# Nanobody variants against the UPF0235 protein MmiHf6_16400

This site on MmiHf6_16400, a UPF0235 protein from Methanosarcinales, sets a short, partly hydrophobic strand beside polar loops and a helix rich in acids and amides. A binder has to cover the nonpolar side chains while replacing the hydrogen bonds that the polar groups around them would otherwise make with water. All structures and binding effects here are predictions drawn from computer-built interfaces, and none is measured.

Target sequence: MPFEDALREKDGAVFIDLEVTPGSKVIQVPSGYNEWRKRIEIKITQAAQKGKANEQIIDEMSALFGISSSRISIENGMTSSKKTVKIEGINVSEIQKILEAKL

Starting nanobody: EVQLLESGGGEVQPGGSLRLSCAASGFTIDERYISWYRQAPGKQREWVSYIRISTNINYAESVKGRFTISRDNAKNTLYLQMSSLRAEDTAVYYCAKLGGGGLIDLDNTAGAVWGQGTLVTVKP

Co-folded model of the target and the binder:
């Protein structure tokens, strides 16, 4: 599956590479997959203000995967539309099943 | 069954303040997006503000800096503190529980549950 290239598993955590569209009128997580950039696309409603978008991303990842927000963090791209999230307490195959159903 | 009941509307002078309440039952208000909308006479219903389970809050540009959304989880109640009110804020204000799933559209509220509304009138 092409979106698997956005996923990495290391030390009991999964890392997901995202392309974020902020300031949307919709919340759509996931909204697609960019094969060229190898990033899972998401749309969120918070502006690209530092911190606000990141909080919403963590909340939406928590809801999508059923994982406490305390186990989710932004590892790269704190000020960029290209972000990487780290999720603990779930394996890559579980994440793939959930994303396959949405993508 | 999910129910929402708004209160706190009334008449106010320009520059004045009001606090709206929305009592929710049939669900916990911290489990989904819960929002304020308003509809002025002859206008389409428009989104005002939402709050999510964390500090994830957003406002329509027309009310930023003047309106504050909040909630009391123990009372299962949503609030909208309105200040610096203007004539264009005159509307019926509704709280709404937005639908779930992977798509939430603030402008297309199919599947939302609405309260009956509370009227806010800002005197000319």
């Amino acid at each position: 599956m092409p979106f698997e290239d956005a996923l990495r598993e290391k030390d009991g955590a999964v890392f997901i590479d995202l392309e974020v569209t902020p300031g949307s009128k919709v919340i759509q997580v996931p909204s697609g997959y960019n094969e060229w950039r190898k990033r899972i696309e998401i749309k969120i409603t918070q502006a690209a203000q530092k911190g606000k978008a990141n909080e919403q991303i963590i909340d939406e990842m928590s809801a999508l995967f059923g994982i406490s927000s305390s186990r989710i963090s932004i590892e790269n791209g704190m000020t960029s539309s290209k972000k990487t999230v780290k999720i603990e307490g779930i394996n890559v195959s579980e994440i793939q099943k959930i994303l396959e159903a949405k993508l | 069954e999910v129910q929402l009941l708004e209160s706190g509307g009334g008449e106010v002078q320009p520059g004045g303040s009001l606090r709206l309440s929305c009592a929710a039952s049939g669900f916990t208000i911290d489990e989904r997006y819960i929002s304020w909308y308003r509809q002025a006479p002859g206008k389409q219903r428009e989104w005002v503000s939402y709050i999510r389970i964390s500090t994830n809050i957003n406002y329509a540009e027309s009310v930023k800096g003047r309106f504050t959304i909040s909630r009391d989880n123990a009372k299962n109640t949503l609030y909208l503190q309105m200040s610096s009110l203007r004539a264009e804020d005159t509307a019926v204000y509704y709280c709404a529980k937005l639908g779930g799933g992977g798509l939430i559209d603030l402008d297309n509220t199919a599947g939302a549950v609405w309260g009956q509304g509370t009227l806010v009138t800002v005197k000319p």

Numbering runs sequentially along each chain, with no antibody scheme. In the starting model, the binder's CDR3 lies along the target strand, where G102, I104 and L106 pair backbone to backbone with target V29, I27 and K25, respectively. CDR2 meets the target loop at T45 and Q46, and both CDR1 and CDR2 reach the helix around target Q56 and E60. Each mutant is built on the baseline, the best design so far, and every swap is in the binder.

## 1. Y50W

The Y50W mutant's predicted affinity sinks below the baseline. Y50 in CDR2 hydrogen-bonds to target T45, Q46 and Q56 and rests against T45. Tryptophan is larger and lacks the hydroxyl, so it may fit this polar spot poorly, but the model cannot place the mutant reliably. Y50 stays.

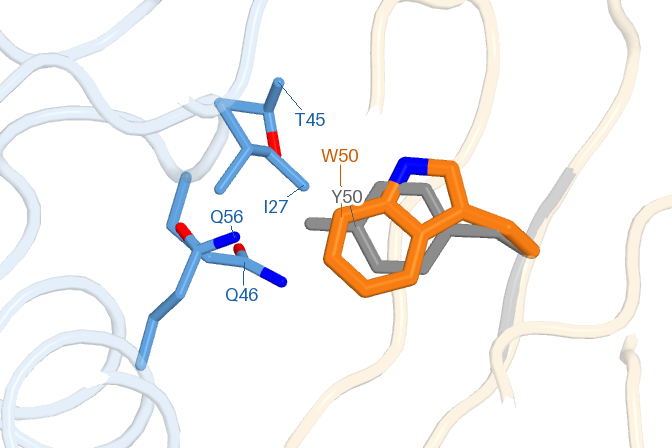
Y50W overlaid on the baseline pose near target T45, Q46 and Q56, with the old side chain gray, the new one orange and target residues blue. In every panel, a dashed line is a polar contact in that particular model; only those that persist from model to model count as bonds in the text.

## 2. I53S

Carrying I53S, the nanobody is predicted to bind more strongly than the baseline. I53 in CDR2 has no lasting contact with the target, whereas serine hydrogen-bonds to target D59. A small hydroxyl is plausibly a better neighbor for a carboxylate than a branched hydrocarbon is. I53S joins the baseline.

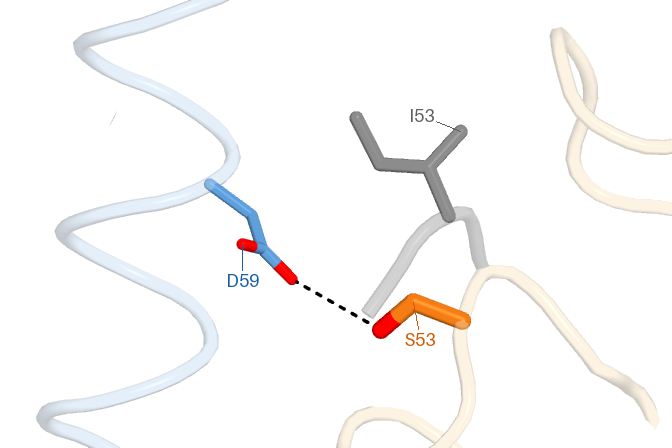
I53S beside target D59.

## 3. Y33W

The Y33W mutant looks like a far worse binder in the model. Y33 in CDR1 lies against target I27 and E60 and hydrogen-bonds to Q56 and E60, serving both strand and helix. With tryptophan, no dependable pose emerges, perhaps because an indole cannot reproduce that arrangement of ring and hydroxyl. Y33 is kept.

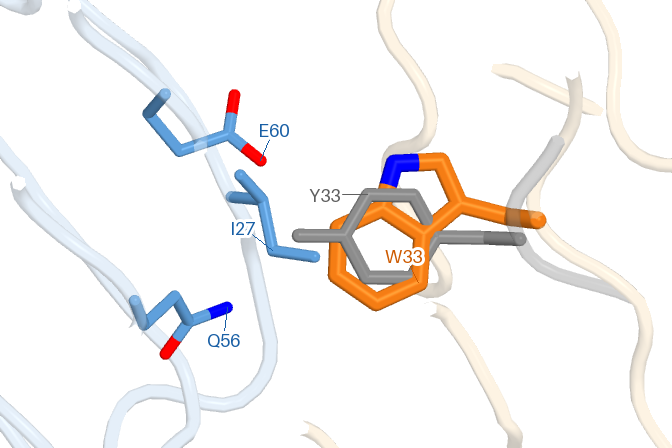
Y33W overlaid on the baseline pose, with target I27, Q56 and E60.

## 4. Y50Q

In our computational screen, Y50Q is predicted to weaken binding sharply. In this baseline, Y50 touches target T45 and hydrogen-bonds to it and to Q46. Glutamine can also form hydrogen bonds, yet the complex becomes uncertain, which suggests that polarity alone is not enough here. The swap is dropped.

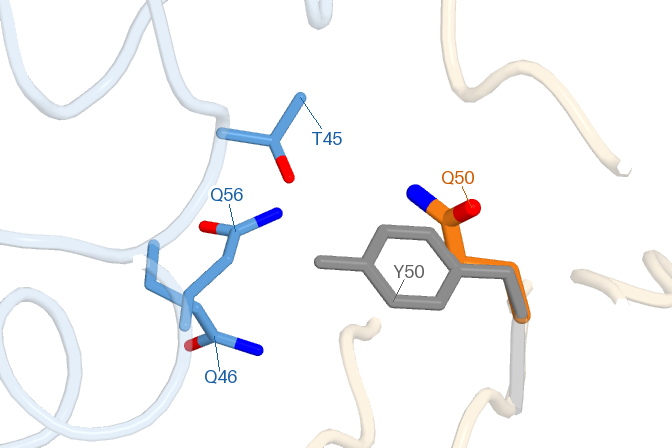
Y50Q overlaid on the baseline pose, with target T45, Q46 and Q56.

## 5. L103S

For L103S, the model expects binding to hold. L103 in CDR3 sits against target V26 and Q28. Serine keeps only the Q28 contact, while binder N56 gains a hydrogen bond to target D59. Either the leucine's extra packing matters little or the new bond offsets its loss. The baseline retains L103.

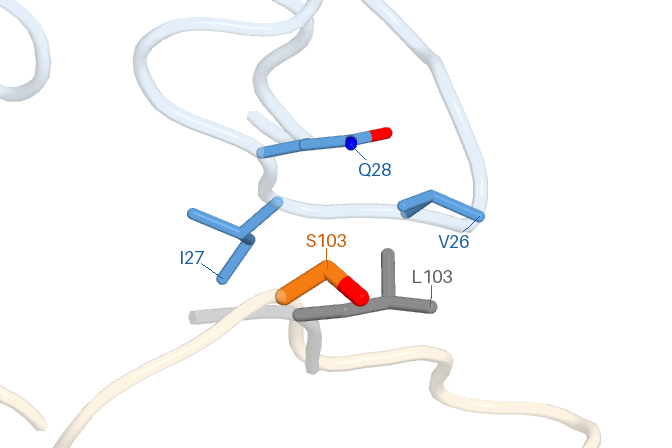
L103S beside target V26, I27 and Q28.

## 6. Y50S+L106W

Predicted binding deteriorates greatly after Y50S+L106W. In the baseline, Y50 bonds to target T45 and Q46, and the L106 backbone bonds to that of target K25. The mutant removes a ring at one position and adds a bulky one at the other. It has no trustworthy pose, and the effects of the swaps cannot be separated. Neither is kept.

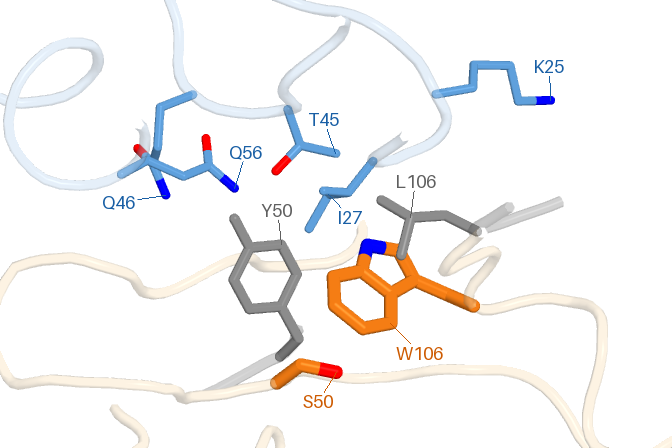
Y50S+L106W with target K25, I27, T45, Q46 and Q56.

## 7. R32Y

The R32Y mutant's computed affinity rises above the baseline. Neither arginine nor tyrosine at this CDR1 position makes steady contact with the target, so the contacts do not explain the gain. An indirect effect on the loop that carries binder Y33 is possible. R32Y is carried forward.

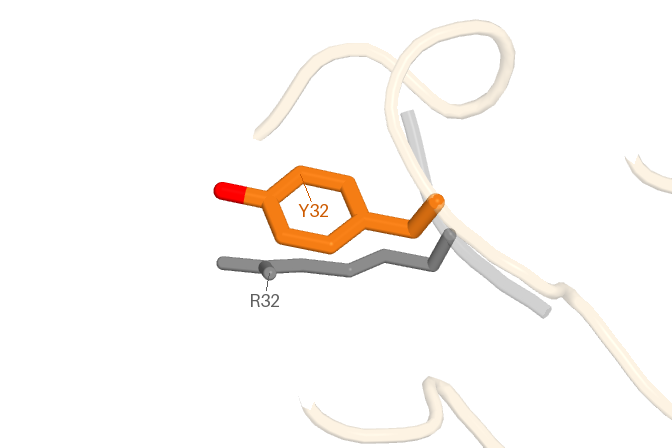
R32Y, with no target residue close enough to be drawn.

## 8. Y50H+I104L

Carrying Y50H+I104L, the nanobody is expected to be a much weaker binder. Y50 hydrogen-bonds to target T45 and Q46, while I104 meets target I27 through both backbone and side chain. Histidine has a shorter reach than tyrosine, and leucine branches farther out than isoleucine. Either could matter, but the model settles on no clear complex. The baseline stands.

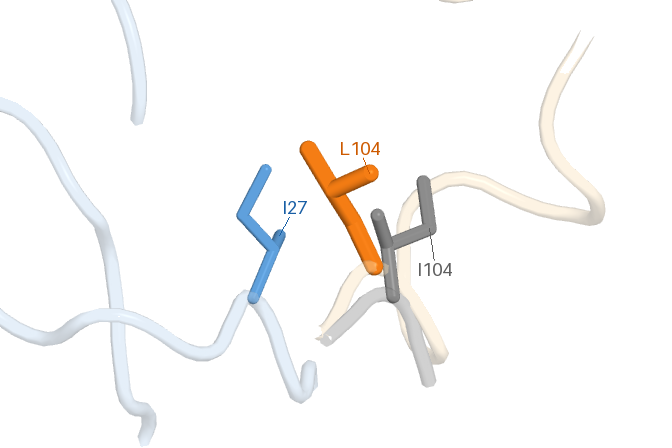
The I104L swap of this mutant overlaid on the baseline pose, beside target I27.

## 9. L103F+I104L

As modelled, L103F+I104L looks like a worse binder than the baseline. F103 still touches target Q28, and L104 keeps the backbone bond and packing with target I27. Binder Y50 and N56 even gain hydrogen bonds to target Q56 and D59, respectively. The contacts therefore do not account for the decline, though leucine's lower preference for strand geometry might contribute. Both swaps are dropped.

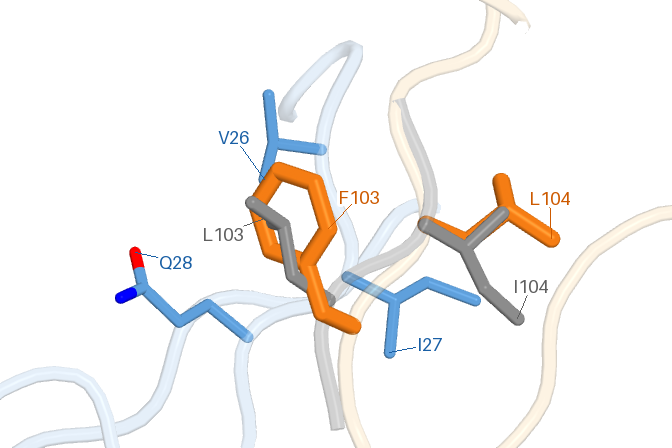
L103F+I104L along target V26, I27 and Q28.

## 10. L103G

The screen predicts that L103G leaves binding about unchanged. Packing against target Q28 goes with the side chain, but G103 forms a backbone bond with target I27, and the binder's G102 backbone bonds to target E60. Together with L103S, this suggests that a large side chain is dispensable here. With no clear gain, L103 stays.

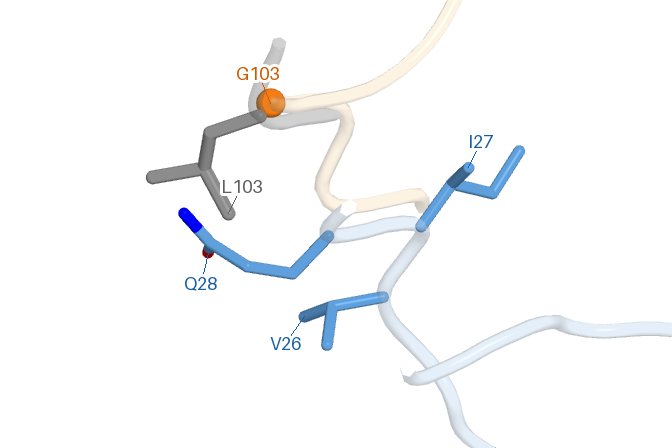
L103G beside target V26, I27 and Q28.

## 11. Y50T+I104V

For Y50T+I104V, the model expects binding to rise. T50 gives up the tyrosine's bonds to target T45 and Q46 and makes no steady contact of its own, while V104 holds target I27 as isoleucine does. Elsewhere, binder N58 gains hydrogen bonds to target T45 and Q46, and binder T55 gains one to target E55. The bond from S53 to target D59 and the packing of L106 against target T45 are lost.

The smaller, beta-branched side chains may let the interface settle differently, with N58 taking over the tyrosine's partners. Neither swap is tested alone, so the credit belongs to the pair, and both enter the baseline.

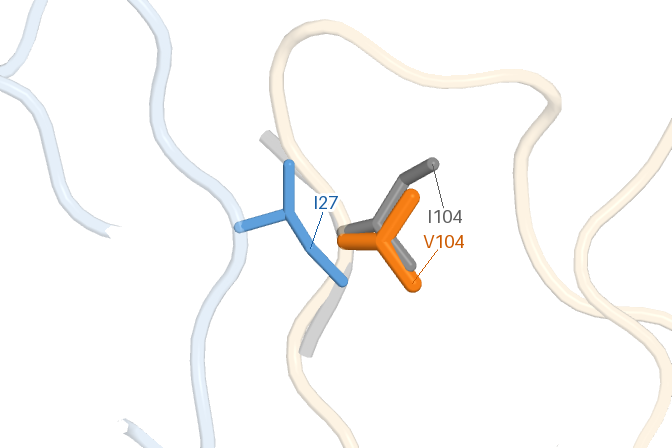
The I104V swap of this mutant beside target I27.

## 12. G100K

Modelled binding improves after G100K. This CDR3 position has no persistent target contact as glycine or as lysine, so no direct interaction explains the result. Replacing glycine may restrain the loop just before it meets the target strand, or the added charge may act at a distance. G100K is kept.

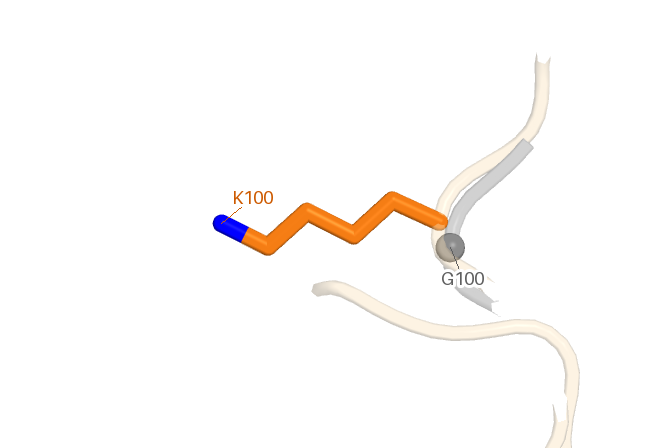
G100K, with no target residue near enough to appear.

## 13. D105G

The D105G mutant's predicted affinity falls far below the baseline. D105 lies against target V26, between binder residues that pair with the target backbone. Glycine removes that side chain and adds flexibility, and the model finds no convincing pose. The aspartate may help shape this stretch of CDR3 as well as supply packing. D105 remains.

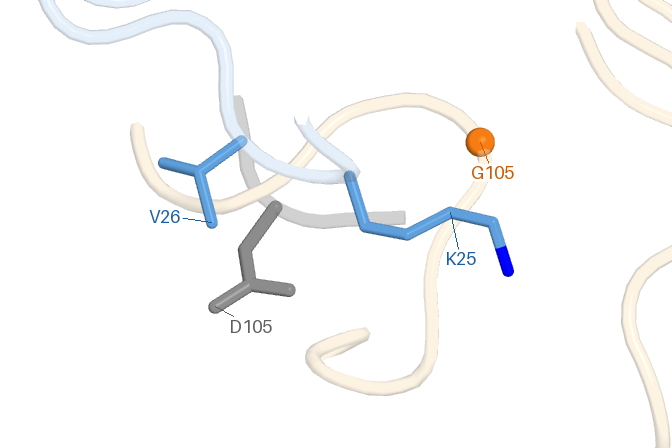
D105G overlaid on the baseline pose, with target K25 and V26.

## 14. V104F

With V104F, the nanobody is predicted to be a far weaker binder. V104 nestles against target I27 while their backbones hydrogen-bond. A phenyl ring is probably too large for such close pairing, although the mutant's placement is too uncertain to show a clash. V104 is retained.

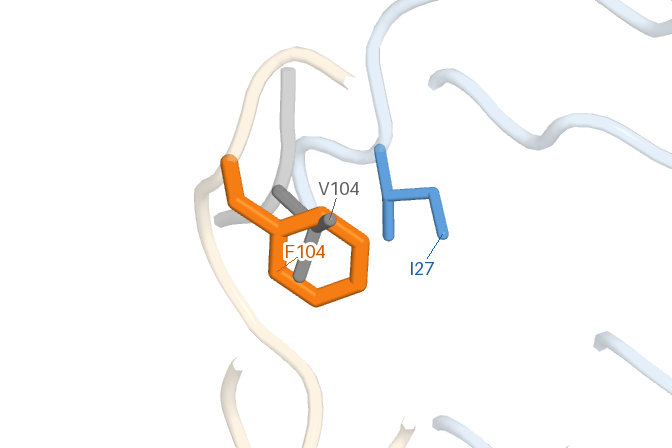
V104F beside target I27.

## 15. I57P+D105S

The I57P+D105S mutant looks much worse than the baseline in the model, and its binding mode is unresolved. In the baseline, the I57 backbone in CDR2 hydrogen-bonds to target Q46, and D105 touches target V26. Proline removes a backbone NH and constrains the chain, while serine shortens the side chain at 105 and removes its charge. Either could be responsible, and neither is adopted.

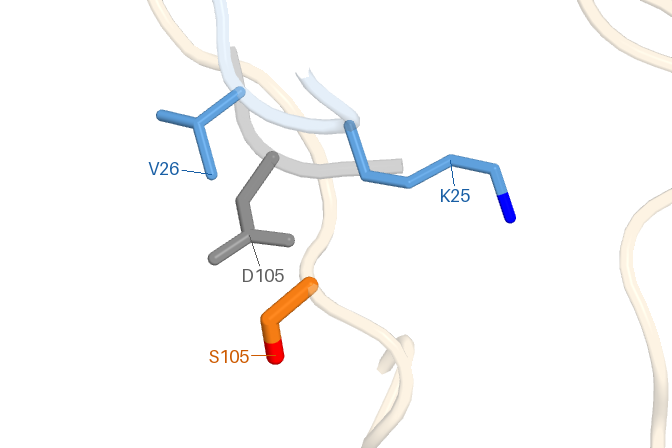
The D105S swap of this mutant overlaid on the baseline pose, with target K25 and V26.

## 16. V104I+D105N

In the screen, V104I+D105N is predicted to weaken binding severely. V104 and D105 contact target I27 and V26, respectively, but the mutant gives no reliable pose for comparison. Asparagine is close to aspartate in shape, so the lost charge may matter. Isoleucine, though present in earlier baselines, may also fit less well now that the binder carries T50. The baseline is unchanged.

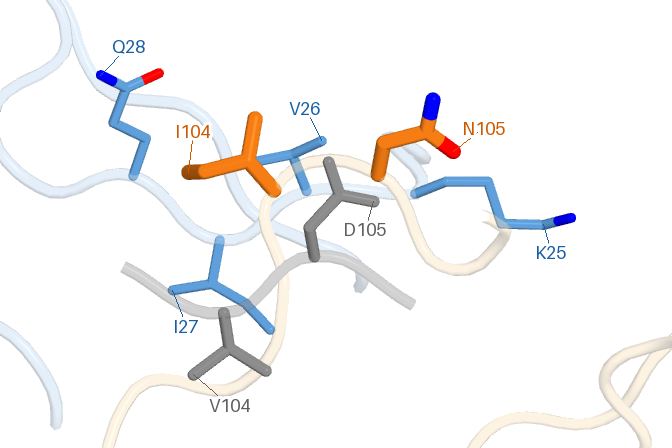
V104I+D105N overlaid on the baseline pose, with target K25, V26, I27 and Q28.

## 17. L106V

For L106V, the model expects binding to fall steeply. L106 shares a backbone hydrogen bond with target K25 and, in this baseline, also leans against it. Valine is shorter and branches nearer the backbone, so it may miss that packing or disturb the pairing. The modelled complex is too doubtful to say which. L106 stays.

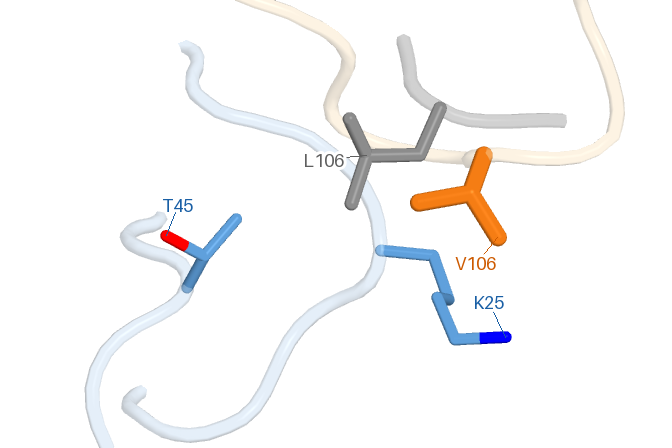
L106V overlaid on the baseline pose, with target K25 and T45.

## 18. G102S+V104I

Computed binding deteriorates greatly after G102S+V104I. Binder S102 keeps the glycine's backbone bonds to target V29 and E60 and adds a hydrogen bond to the target's K102. I104 preserves the contacts with target I27, and binder D107 gains a salt bridge to target K25. These contacts do not explain the loss. Crowding or backbone strain from either larger residue is possible, and both swaps are discarded.

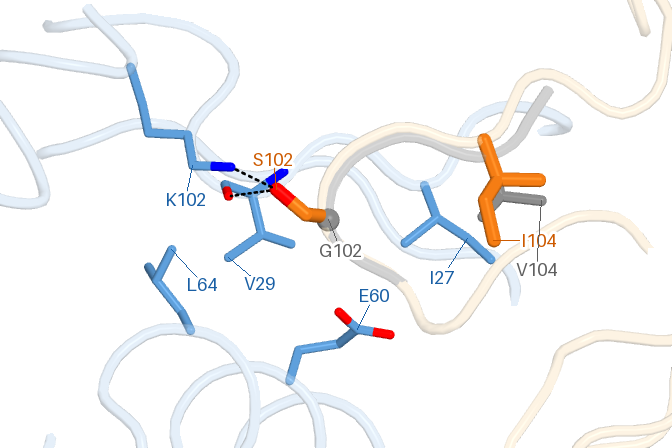
G102S+V104I with target I27, V29, E60, L64 and K102.

## 19. N58D+L103Y

The predicted affinity of N58D+L103Y sinks far below the baseline, and no credible pose forms. Binder N58 rests on target T45 and hydrogen-bonds to its backbone, its side chain and Q46, while L103 touches target Q28. Aspartate lacks the amide's hydrogen-bond donor, which makes N58D a plausible cause, but the bulk of Y103 cannot be excluded. Neither swap is kept.

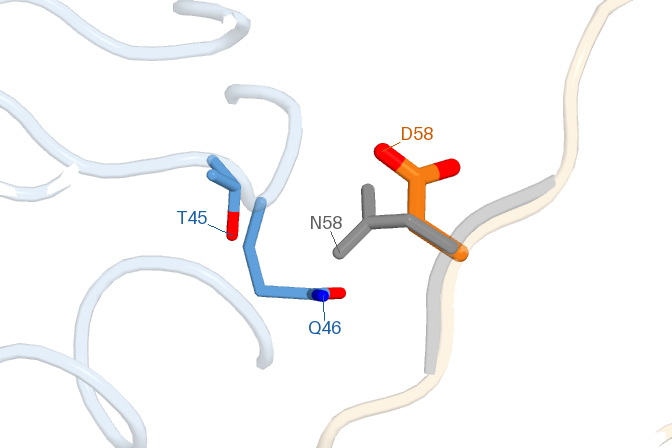
The N58D swap of this mutant overlaid on the baseline pose, with target T45 and Q46.

## The best design

The best of the series is mutant 12, which differs from the start by R32Y+Y50T+I53S+G100K+I104V. It is predicted to bind far better than the starting nanobody, and its interface is modelled with confidence.

Final sequence: EVQLLESGGGEVQPGGSLRLSCAASGFTIDEYYISWYRQAPGKQREWVSTIRSSTNINYAESVKGRFTISRDNAKNTLYLQMSSLRAEDTAVYYCAKLGKGGLVDLDNTAGAVWGQGTLVTVKP

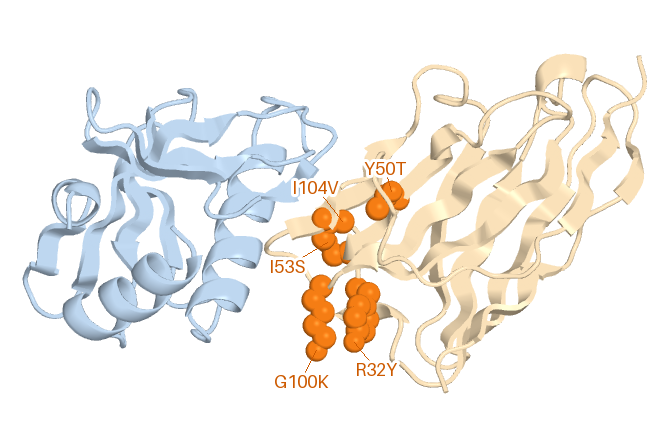
The whole final complex, with the target pale blue, the binder pale orange and the side chains that differ from the start as orange spheres.

## What this target wants from a binder

The predictions favor a CDR3 that pairs its backbone with target K25, I27 and V29. The preferred binder residues are glycine at 102, a compact valine at 104, aspartate at 105 and leucine at 106. Phenylalanine at 104, glycine at 105 and valine at 106 each carry a large predicted cost. Position 103 tolerates small residues, while aromatics there appear only in paired swaps that fare worse.

On the polar side, the models favor binder Y33 spanning target I27, Q56 and E60, and neutral hydrogen-bonding groups in CDR2. T55 meets target E55, while N56, the I57 backbone and N58 hold the target loop at T45 and Q46. At binder position 50, threonine is favored together with V104, whereas tryptophan and glutamine are best avoided, as is tryptophan at 33. Proline at 57 and aspartate at 58 are suspect, though neither is tested alone.

The predictions also favor binder Y32, S53 and K100, none of which steadily touches the target in the final model. Added hydrogen bonds do not always bring better predicted binding, so a design for this site should first preserve the backbone pairing and avoid extra bulk along it.